# Interface edits in an antibody Fv against L-rhamnose mutarotase

The target is L-rhamnose mutarotase from Alphaproteobacteria.

Target sequence: MDLAAESATLEAYDDAHATGQTPRAVIKALHRHGIAEMEIFRAGHRLVMILHLGEEFDPAGLAESERTDPDLAAWQLRMTTLQRAPFGDGEPWPEAHAVFRLSDHLSNKEMT

Starting Fv, numbered sequentially along each chain: VH: QVQLVQSGAEVKKPGASVKVSCKASGYTFTGYDAHWVRQAPGQGLEWMGEIWTRYGYTNYNEKFKSRVTMTRDTSTSTVYMELSSLRSEDTAVYYCAREVETGFLDLWGQGTTVTVSS VL: DIQMTQSPSSLSASVGDRVTITCRASQGIGLQLAWYQQKPGKAPKLLIYSASNLHTGVPSRFSGSGSGTDFTFTISSLQPEDIATYYCQQGFLIPYTFGQGTKLEIK

Computed backbone of the complex, before any changes:
Amino acid sequence: MDLAAESATLEAYDDAHATGQTPRAVIKALHRHGIAEMEIFRAGHRLVMILHLGEEFDPAGLAESERTDPDLAAWQLRMTTLQRAPFGDGEPWPEAHAVFRLSDHLSNKEMT
Amino acid sequence: QVQLVQSGAEVKKPGASVKVSCKASGYTFTGYDAHWVRQAPGQGLEWMGEIWTRYGYTNYNEKFKSRVTMTRDTSTSTVYMELSSLRSEDTAVYYCAREVETGFLDLWGQGTTVTVSS
Amino acid sequence: DIQMTQSPSSLSASVGDRVTITCRASQGIGLQLAWYQQKPGKAPKLLIYSASNLHTGVPSRFSGSGSGTDFTFTISSLQPEDIATYYCQQGFLIPYTFGQGTKLEIK
Repeated sequence: MDLAAESATLEAYDDAHATGQTPRAVIKALHRHGIAEMEIFRAGHRLVMILHLGEEFDPAGLAESERTDPDLAAWQLRMTTLQRAPFGDGEPWPEAHAVFRLSDHLSNKEMT
Repeated sequence: QVQLVQSGAEVKKPGASVKVSCKASGYTFTGYDAHWVRQAPGQGLEWMGEIWTRYGYTNYNEKFKSRVTMTRDTSTSTVYMELSSLRSEDTAVYYCAREVETGFLDLWGQGTTVTVSS
Repeated sequence: DIQMTQSPSSLSASVGDRVTITCRASQGIGLQLAWYQQKPGKAPKLLIYSASNLHTGVPSRFSGSGSGTDFTFTISSLQPEDIATYYCQQGFLIPYTFGQGTKLEIK
């Protein structure tokens, strides 16, 4: 995911995600649909998101909530004004693949 | 018979701590987060904090953050609120409540009266 | 923190009257407003959630409206059992905050 490269957009994105500034409807929807943790990292205008999924992960239920809950819809609309798809295919959060994991280069002798 | 049942009334001296329990029954405990709200005599309602029953995460009202601890025990479907360094101003009824829709508390415990007097 | 200001602080009305209580948020809260009824010695009871949705089992004489910063709670025809204190509460940001309450008396 990318942001528009304007400094006001970068600040607006950071402010919206600051502790205590994200609408509770958004926070509770993530929790309700089985997202155990979400981290978003920003370097310049580039964003990387890491999700930790719980056992009850429900992406279809989350998508339905974002469509039907006016407060979630308002948040999504606000985010689309700040965000830009990083590639020409229109995919806002393209799935990343792992290139390097240090533990893959360590001994497996104690595997259970 | 969806309900929250709280522990009984407490009388404490200034400087002591109190721990109130709140047992849930009739619903899936980890499906709904719990909140604590207090009410001083003749006063309004004051949100103290929340605990995410599934993961144990807490968020406290800054007013109480240094003195409050909320915990839960999923095996007994019970949430706890402990308030330390009690003052006379902490005399209140303490309620636990369930959040079913974001931001809204649909099920409340009966309340626990905590009296702090010298 | 988001301040919630209720008006009036107290109200006296006759059975059958239309009663209106207002709640103003210090910033926009979308529809994240609830109304509670509290009778003496009892826990609060949720009446209205998401500004206008009637909670299960709540009589239809109760209603709510508004969005953003200005919200209204209405009892269309006051009944004797409606003697209580009424609170609004925002659930948009933590800490959740309540209005100071409106004490409703029958007279």

All structures here are computed models, and all binding outcomes are predictions rather than measurements.

## 1. Variant at VH 52 and 55

Carrying VH W52Y + VH Y55L, the Fv is predicted to bind like the starting design, which is retained. VH Tyr52 trades packing against target Ile27 for packing against Lys28 and a hydrogen bond to Arg24. The smaller VH Leu55 keeps target His31 but loses Ala36, so gains and losses may cancel.

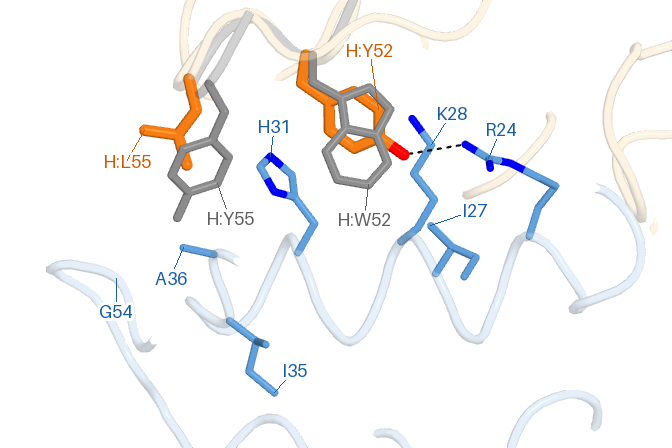
VH W52Y + VH Y55L near target Arg24, Ile27, Lys28 and His31, with old side chains gray, new ones orange and target residues blue. Here and below, any dashes link polar atoms that lie close in one sampled model; the text counts only contacts that most of the models share.

## 2. Variant at VH 55 and VL 32

The pair VH Y55M + VL Q32T matches the starting design in predicted binding and is not kept. VH Met55 only grazes target His31, where tyrosine lay against both His31 and Ala36. VL Thr32 preserves the hydrogen bond to target Asp71 without glutamine's packing, while VH Trp52 gains contact with target Lys28.

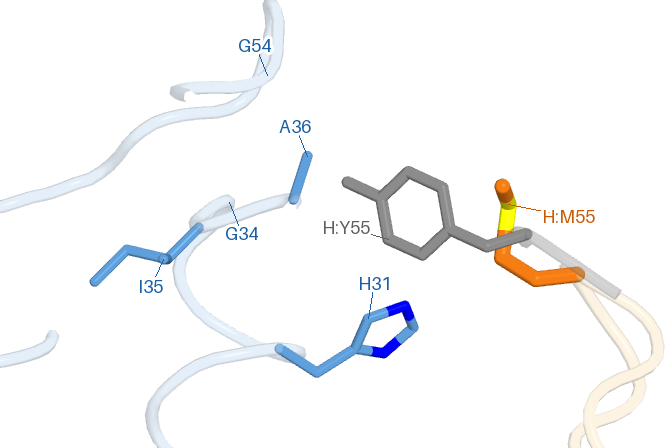
VH Y55M near target His31 and Ala36.

## 3. Variant at VH 102 and VL 94

The takeaway for VH T102R + VL I94L is that predicted binding holds steady, so the starting design stays. VH Arg102 forms salt bridges with target Asp69 and Asp71, but gives up threonine's hydrogen bond to Arg32 and its packing against Arg24, Ala25 and Lys28, possibly an even trade. VL Leu94 meets target Arg24 as isoleucine does.

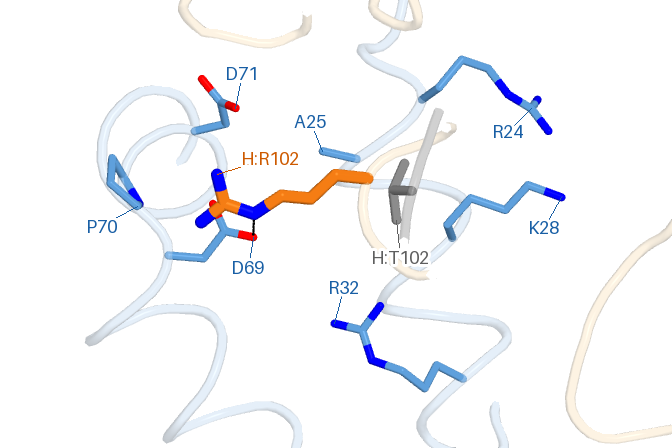
VH T102R among target Arg24, Lys28, Arg32, Asp69 and Asp71.

## 4. Variant at VH 59 and VL 94

Given VH N59V + VL I94H, the variant is expected to equal the starting design, and it is set aside. VL His94 adds a hydrogen bond to its packing against target Arg24, and VH Trp52 picks up target Lys28, without net benefit. VH residue 59 only brushes target Arg24 in either form.

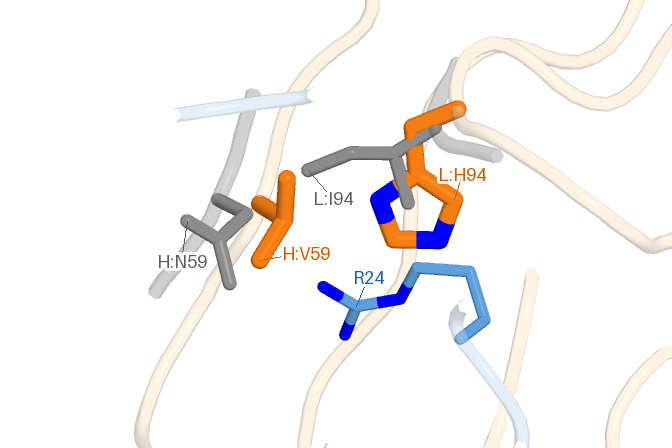
VH N59V + VL I94H around target Arg24.

## 5. Variant at VL 92 and 94

According to the structural model, VL F92Y + VL I94L increases binding, making this the best design so far. VL Tyr92 retains the ring contact with target Pro23 and the main-chain hydrogen bond with Arg24, against which VL Leu94 still rests. VH Trp52 gains target Lys28, but it also does so in neutral variants, so the contacts do not explain the improvement.

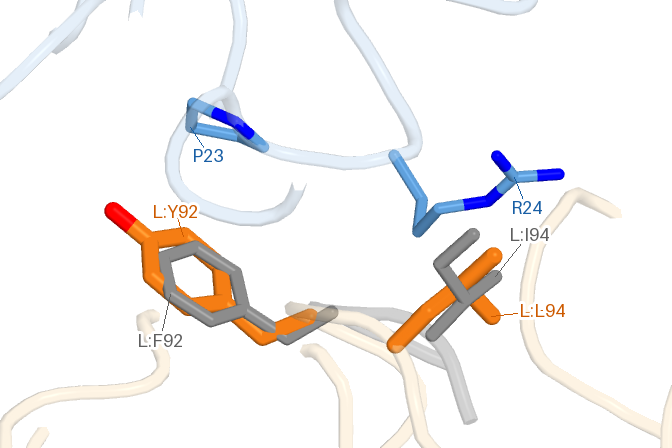
VL F92Y + VL I94L beside target Pro23 and Arg24.

## 6. Variant at VH 103 and VL 91

As far as predicted binding goes, VH G103L + VL G91S is beneficial, and both edits are kept. Where glycine made no lasting contact, VH Leu103 covers target Arg24, Ala25 and Lys28, taking over from VH Thr102 at Arg24 and Lys28. VH Glu101 gains packing and a salt bridge with target Arg32, while VL Ser91 remains marginal. Leucine plausibly suits the nonpolar stems of this helix's basic residues, although its effect is not isolated.

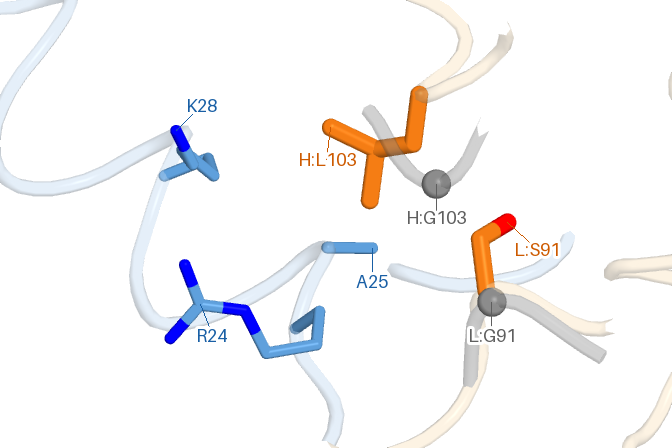
VH G103L + VL G91S near target Arg24, Ala25 and Lys28.

## 7. Variant at VH 52 and VL 94

With VH W52Y + VL L94E, the Fv is predicted to bind worse than the best design so far. VL Glu94 replaces packing against target Arg24 with a salt bridge and hydrogen-bonds to the Gly20 backbone. VH Tyr52 again bonds to target Arg24 but loses Ile27, and VL Leu31 leaves target Pro70. The new polar contacts may not repay the lost nonpolar ones.

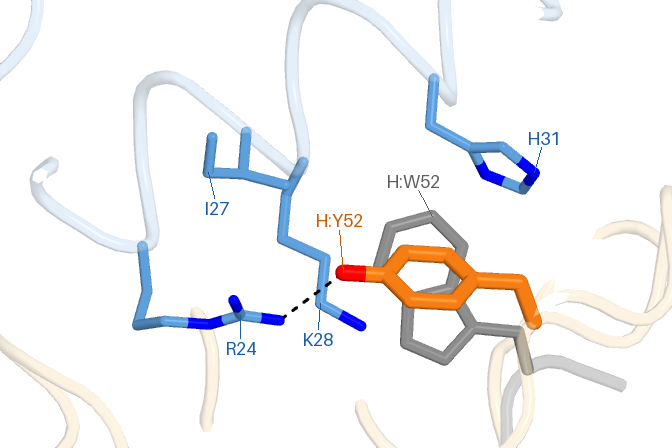
VH W52Y near target Arg24, Ile27, Lys28 and His31.

## 8. Variant at VL 30 and 94

The pair VL G30K + VL L94I underperforms the best design so far in predicted binding. VL Lys30, like glycine, scarcely reaches target Asp71, and VL Ile94 still lies against target Arg24. VL Leu31 again loses target Pro70, which may contribute.

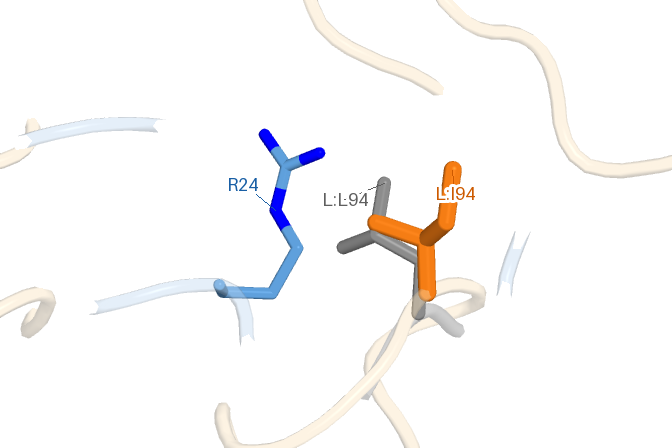
VL L94I beside target Arg24.

## 9. Variant at VH 54 and VL 93

For VH R54Q + VL L93Q, predicted binding deteriorates. Neutral VH Gln54 loses arginine's salt bridge to target Glu56. VL Gln93 gives up leucine's packing against target Gln21 and merely skims that loop. Either loss could be responsible.

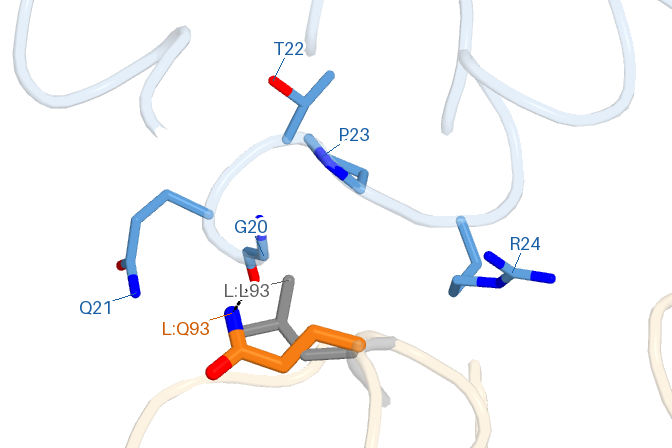
VL L93Q near target Gly20, Gln21 and Arg24.

## 10. Variant at VH 52 and VL 92

Given VH W52A + VL Y92V, the variant is expected to fall short of the best design so far. VH Ala52 loses all of tryptophan's packing against target Ile27, Lys28 and His31. VL Val92 keeps the main-chain bond to target Arg24 but loses Pro23, and VL Gln32 loses its hydrogen bond to target Asp71. The small side chains apparently cannot replace the two rings.

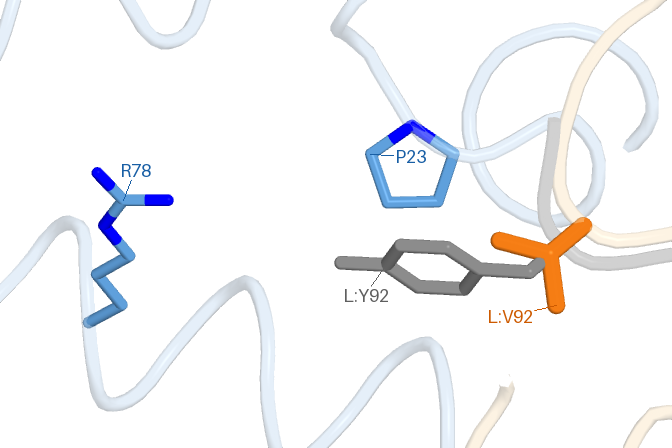
VL Y92V near target Pro23 and Arg78.

## 11. Variant at VH 59 and VL 94

In the structural model, VH N59D + VL L94R decreases binding. VH Asp59 gains a salt bridge to target Arg24, but VL Arg94 replaces leucine's packing with a positive charge beside that same residue. Repulsion and lost packing probably outweigh the new pairing.

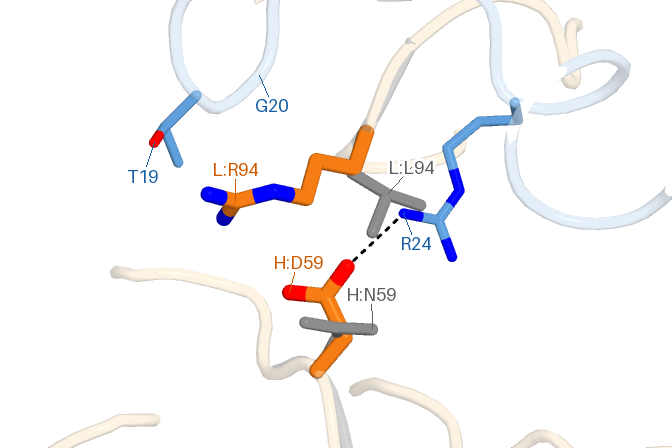
VH N59D + VL L94R near target Gly20 and Arg24.

## 12. Variant at VH 103 and VL 94

For predicted binding, VH L103W + VL L94I is strongly detrimental. The complex cannot be modelled reliably, so no new contacts can be assigned. Tryptophan may be too bulky for leucine's place against target Arg24, Ala25 and Lys28, although VL L94I also appears in the unfavorable variant 8.

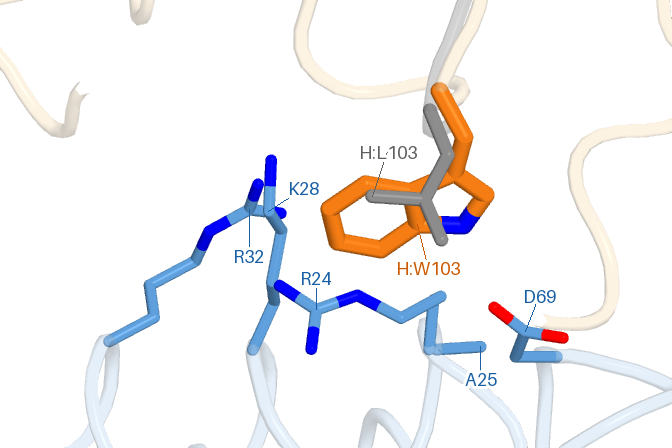
VH L103W with target Arg24, Ala25 and Lys28.

## 13. Variant at VH 50 and VL 91

Carrying VH E50Q + VL S91D, the Fv is predicted to bind far worse than the best design so far. The salt bridges from VH Glu50 to target Arg24 and Lys28 give way to a hydrogen bond to Arg24, and VL Asp91 supplies no replacement. VH Trp52 also loses target Lys28, and VL Leu31 loses target Pro70. New contacts with target Ala36 and Thr22 do not compensate, suggesting that the central charge pairing matters more.

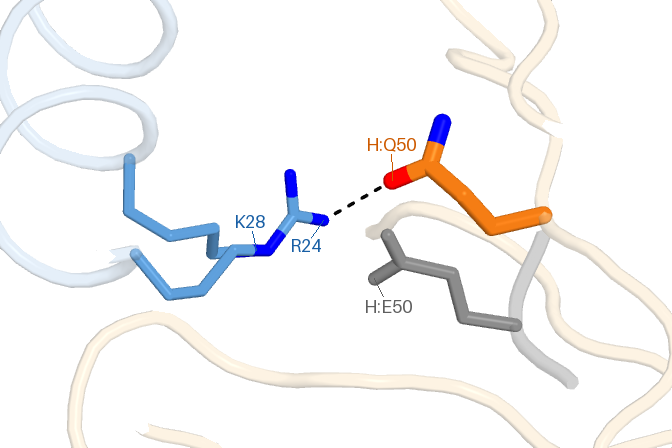
VH E50Q beside target Arg24 and Lys28.

## 14. Variant at VH 54 and 102

The pair VH R54K + VH T102R is predicted to outperform the best design so far, still variant 6, and replaces it. VH Lys54 preserves the salt bridge to target Glu56, while VH Arg102 adds packing and a salt bridge with target Asp69. Unlike in variant 3, the outgoing threonine has no stable contacts to surrender, which may explain the different result.

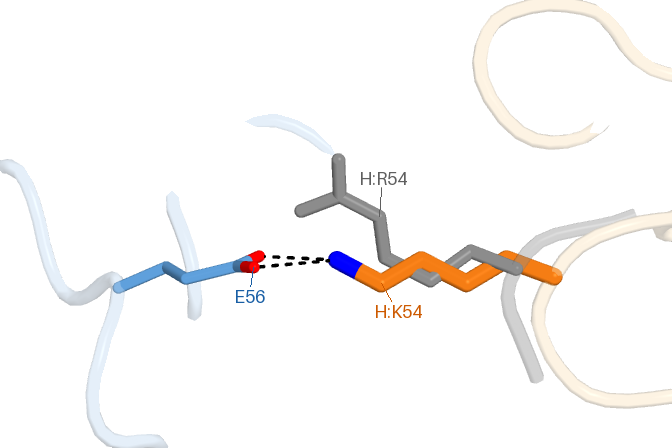
VH R54K beside target Glu56.

## 15. Variant at VH 104 and VL 31

With VH F104E + VL L31Y, predicted binding improves, and both edits are carried forward. VL Tyr31 extends leucine's packing from target Pro70 onto Asp71, to which the VL Gln32 backbone gains a hydrogen bond. The broader ring may fit this patch better. VH residue 104 makes no stable target contact in either form, though an indirect effect is possible.

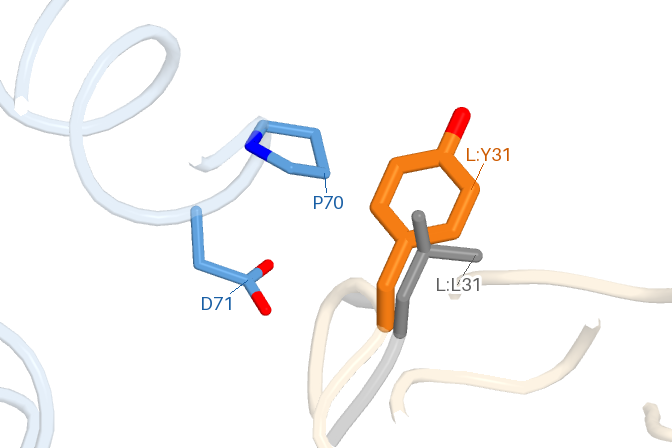
VL L31Y beside target Pro70 and Asp71.

## 16. Variant at VH 101 and VL 32

Given VH E101L + VL Q32S, the variant is expected to equal the best design so far, and it is not adopted. VH Leu101 retains the packing and backbone hydrogen bond to target Arg32, neither of which requires a charge. VL Ser32 exchanges packing against target Asp71 for a side-chain hydrogen bond, and VL Tyr31 also loses its packing there.

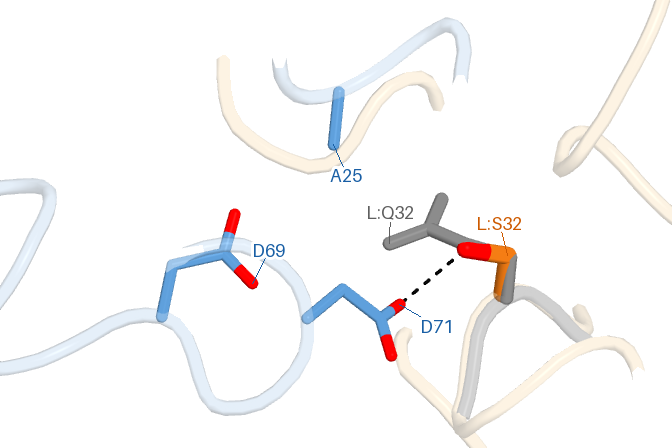
VL Q32S near target Ala25, Asp69 and Asp71.

## 17. Variant at VH 31 and 54

According to the model, VH G31N + VH K54S leaves binding unaffected, and neither edit is kept. VH Ser54 swaps the salt bridge with target Glu56 for a hydrogen bond to His31, so that bridge appears replaceable. VH Asn31, like glycine, forms no lasting contact.

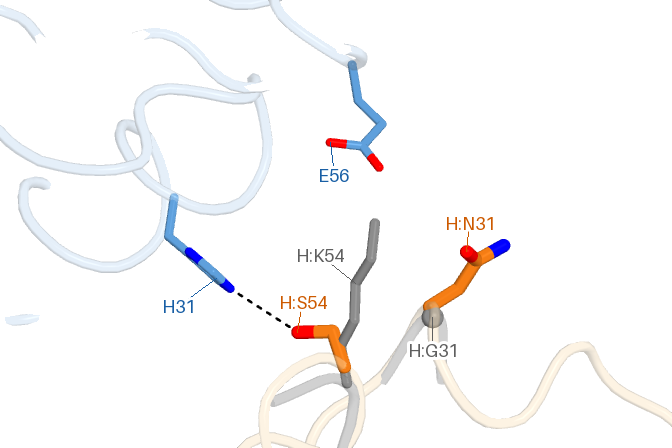
VH G31N + VH K54S with target His31 and Glu56.

## 18. Variant at VL 30 and 92

As far as predicted binding goes, VL G30K + VL Y92E is detrimental. VL Glu92 keeps tyrosine's contacts with target Pro23 and Arg24. VL Lys30 now lies against target Asp71 and Ala74, but VL Tyr31 loses its packing with that aspartate and VL Gln32 its backbone bond. As in variant 8, lysine may disturb its own loop, though the edit is never tested alone.

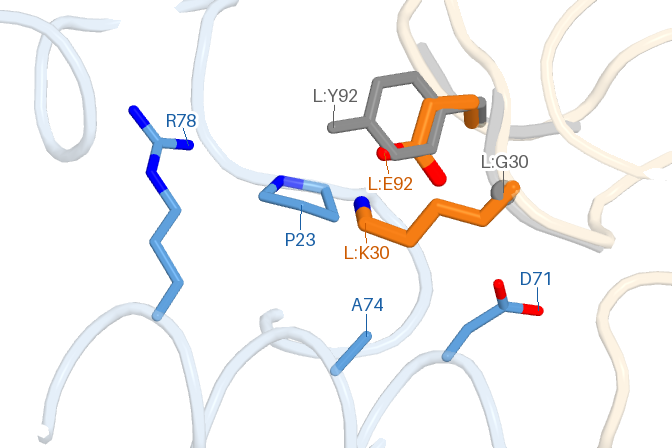
VL G30K + VL Y92E near target Pro23, Asp71, Ala74 and Arg78.

## The final design and what the predictions favor

Variant 15 is the best overall, with far better predicted binding than the start and a moderately confident modelled interface. It carries R54K + T102R + G103L + F104E in VH and L31Y + G91S + F92Y + I94L in VL.

Final sequence: VH: QVQLVQSGAEVKKPGASVKVSCKASGYTFTGYDAHWVRQAPGQGLEWMGEIWTKYGYTNYNEKFKSRVTMTRDTSTSTVYMELSSLRSEDTAVYYCAREVERLELDLWGQGTTVTVSS VL: DIQMTQSPSSLSASVGDRVTITCRASQGIGYQLAWYQQKPGKAPKLLIYSASNLHTGVPSRFSGSGSGTDFTFTISSLQPEDIATYYCQQSYLLPYTFGQGTKLEIK

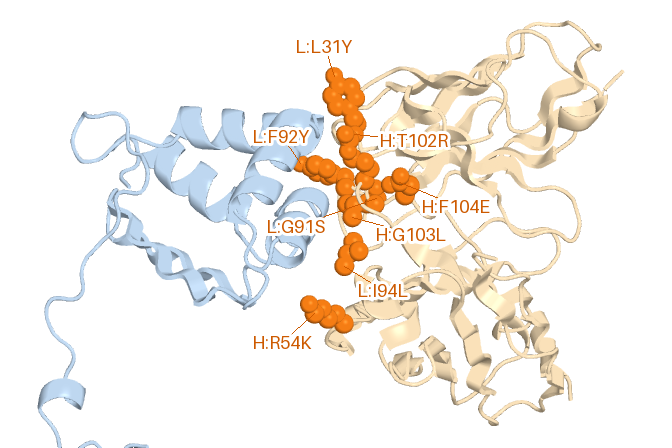
The final complex, with the target pale blue, the binder pale orange and side chains that differ from the start as orange spheres.

The predictions favor meeting the target's basic helix with both acids and nonpolar surface. VH Asp33, Glu50 and Glu99 pair with target Lys28, and VH Glu50 also pairs with target Arg24. Around them, aromatic VH Trp52 and medium-sized VH Leu103 and VL Leu94 supply packing, which VL Tyr92 and Leu93 extend to target Pro23 and Gln21. At the target's acidic Asp69–Asp71 patch, the favored combination is an aromatic at VL 31 and arginine at VH 102, once VH Leu103 covers the helix. VH 54, 55 and 101 and VL 32 appear more tolerant.

Because every edit comes paired, cautions about single positions are inferences. The predictions most disfavor variants that neutralize VH Glu50 or enlarge VH Leu103. They also disfavor those that shrink the rings at VH 52 and VL 92, make VL 93 polar, or place lysine at VL 30 or either charge at VL 94.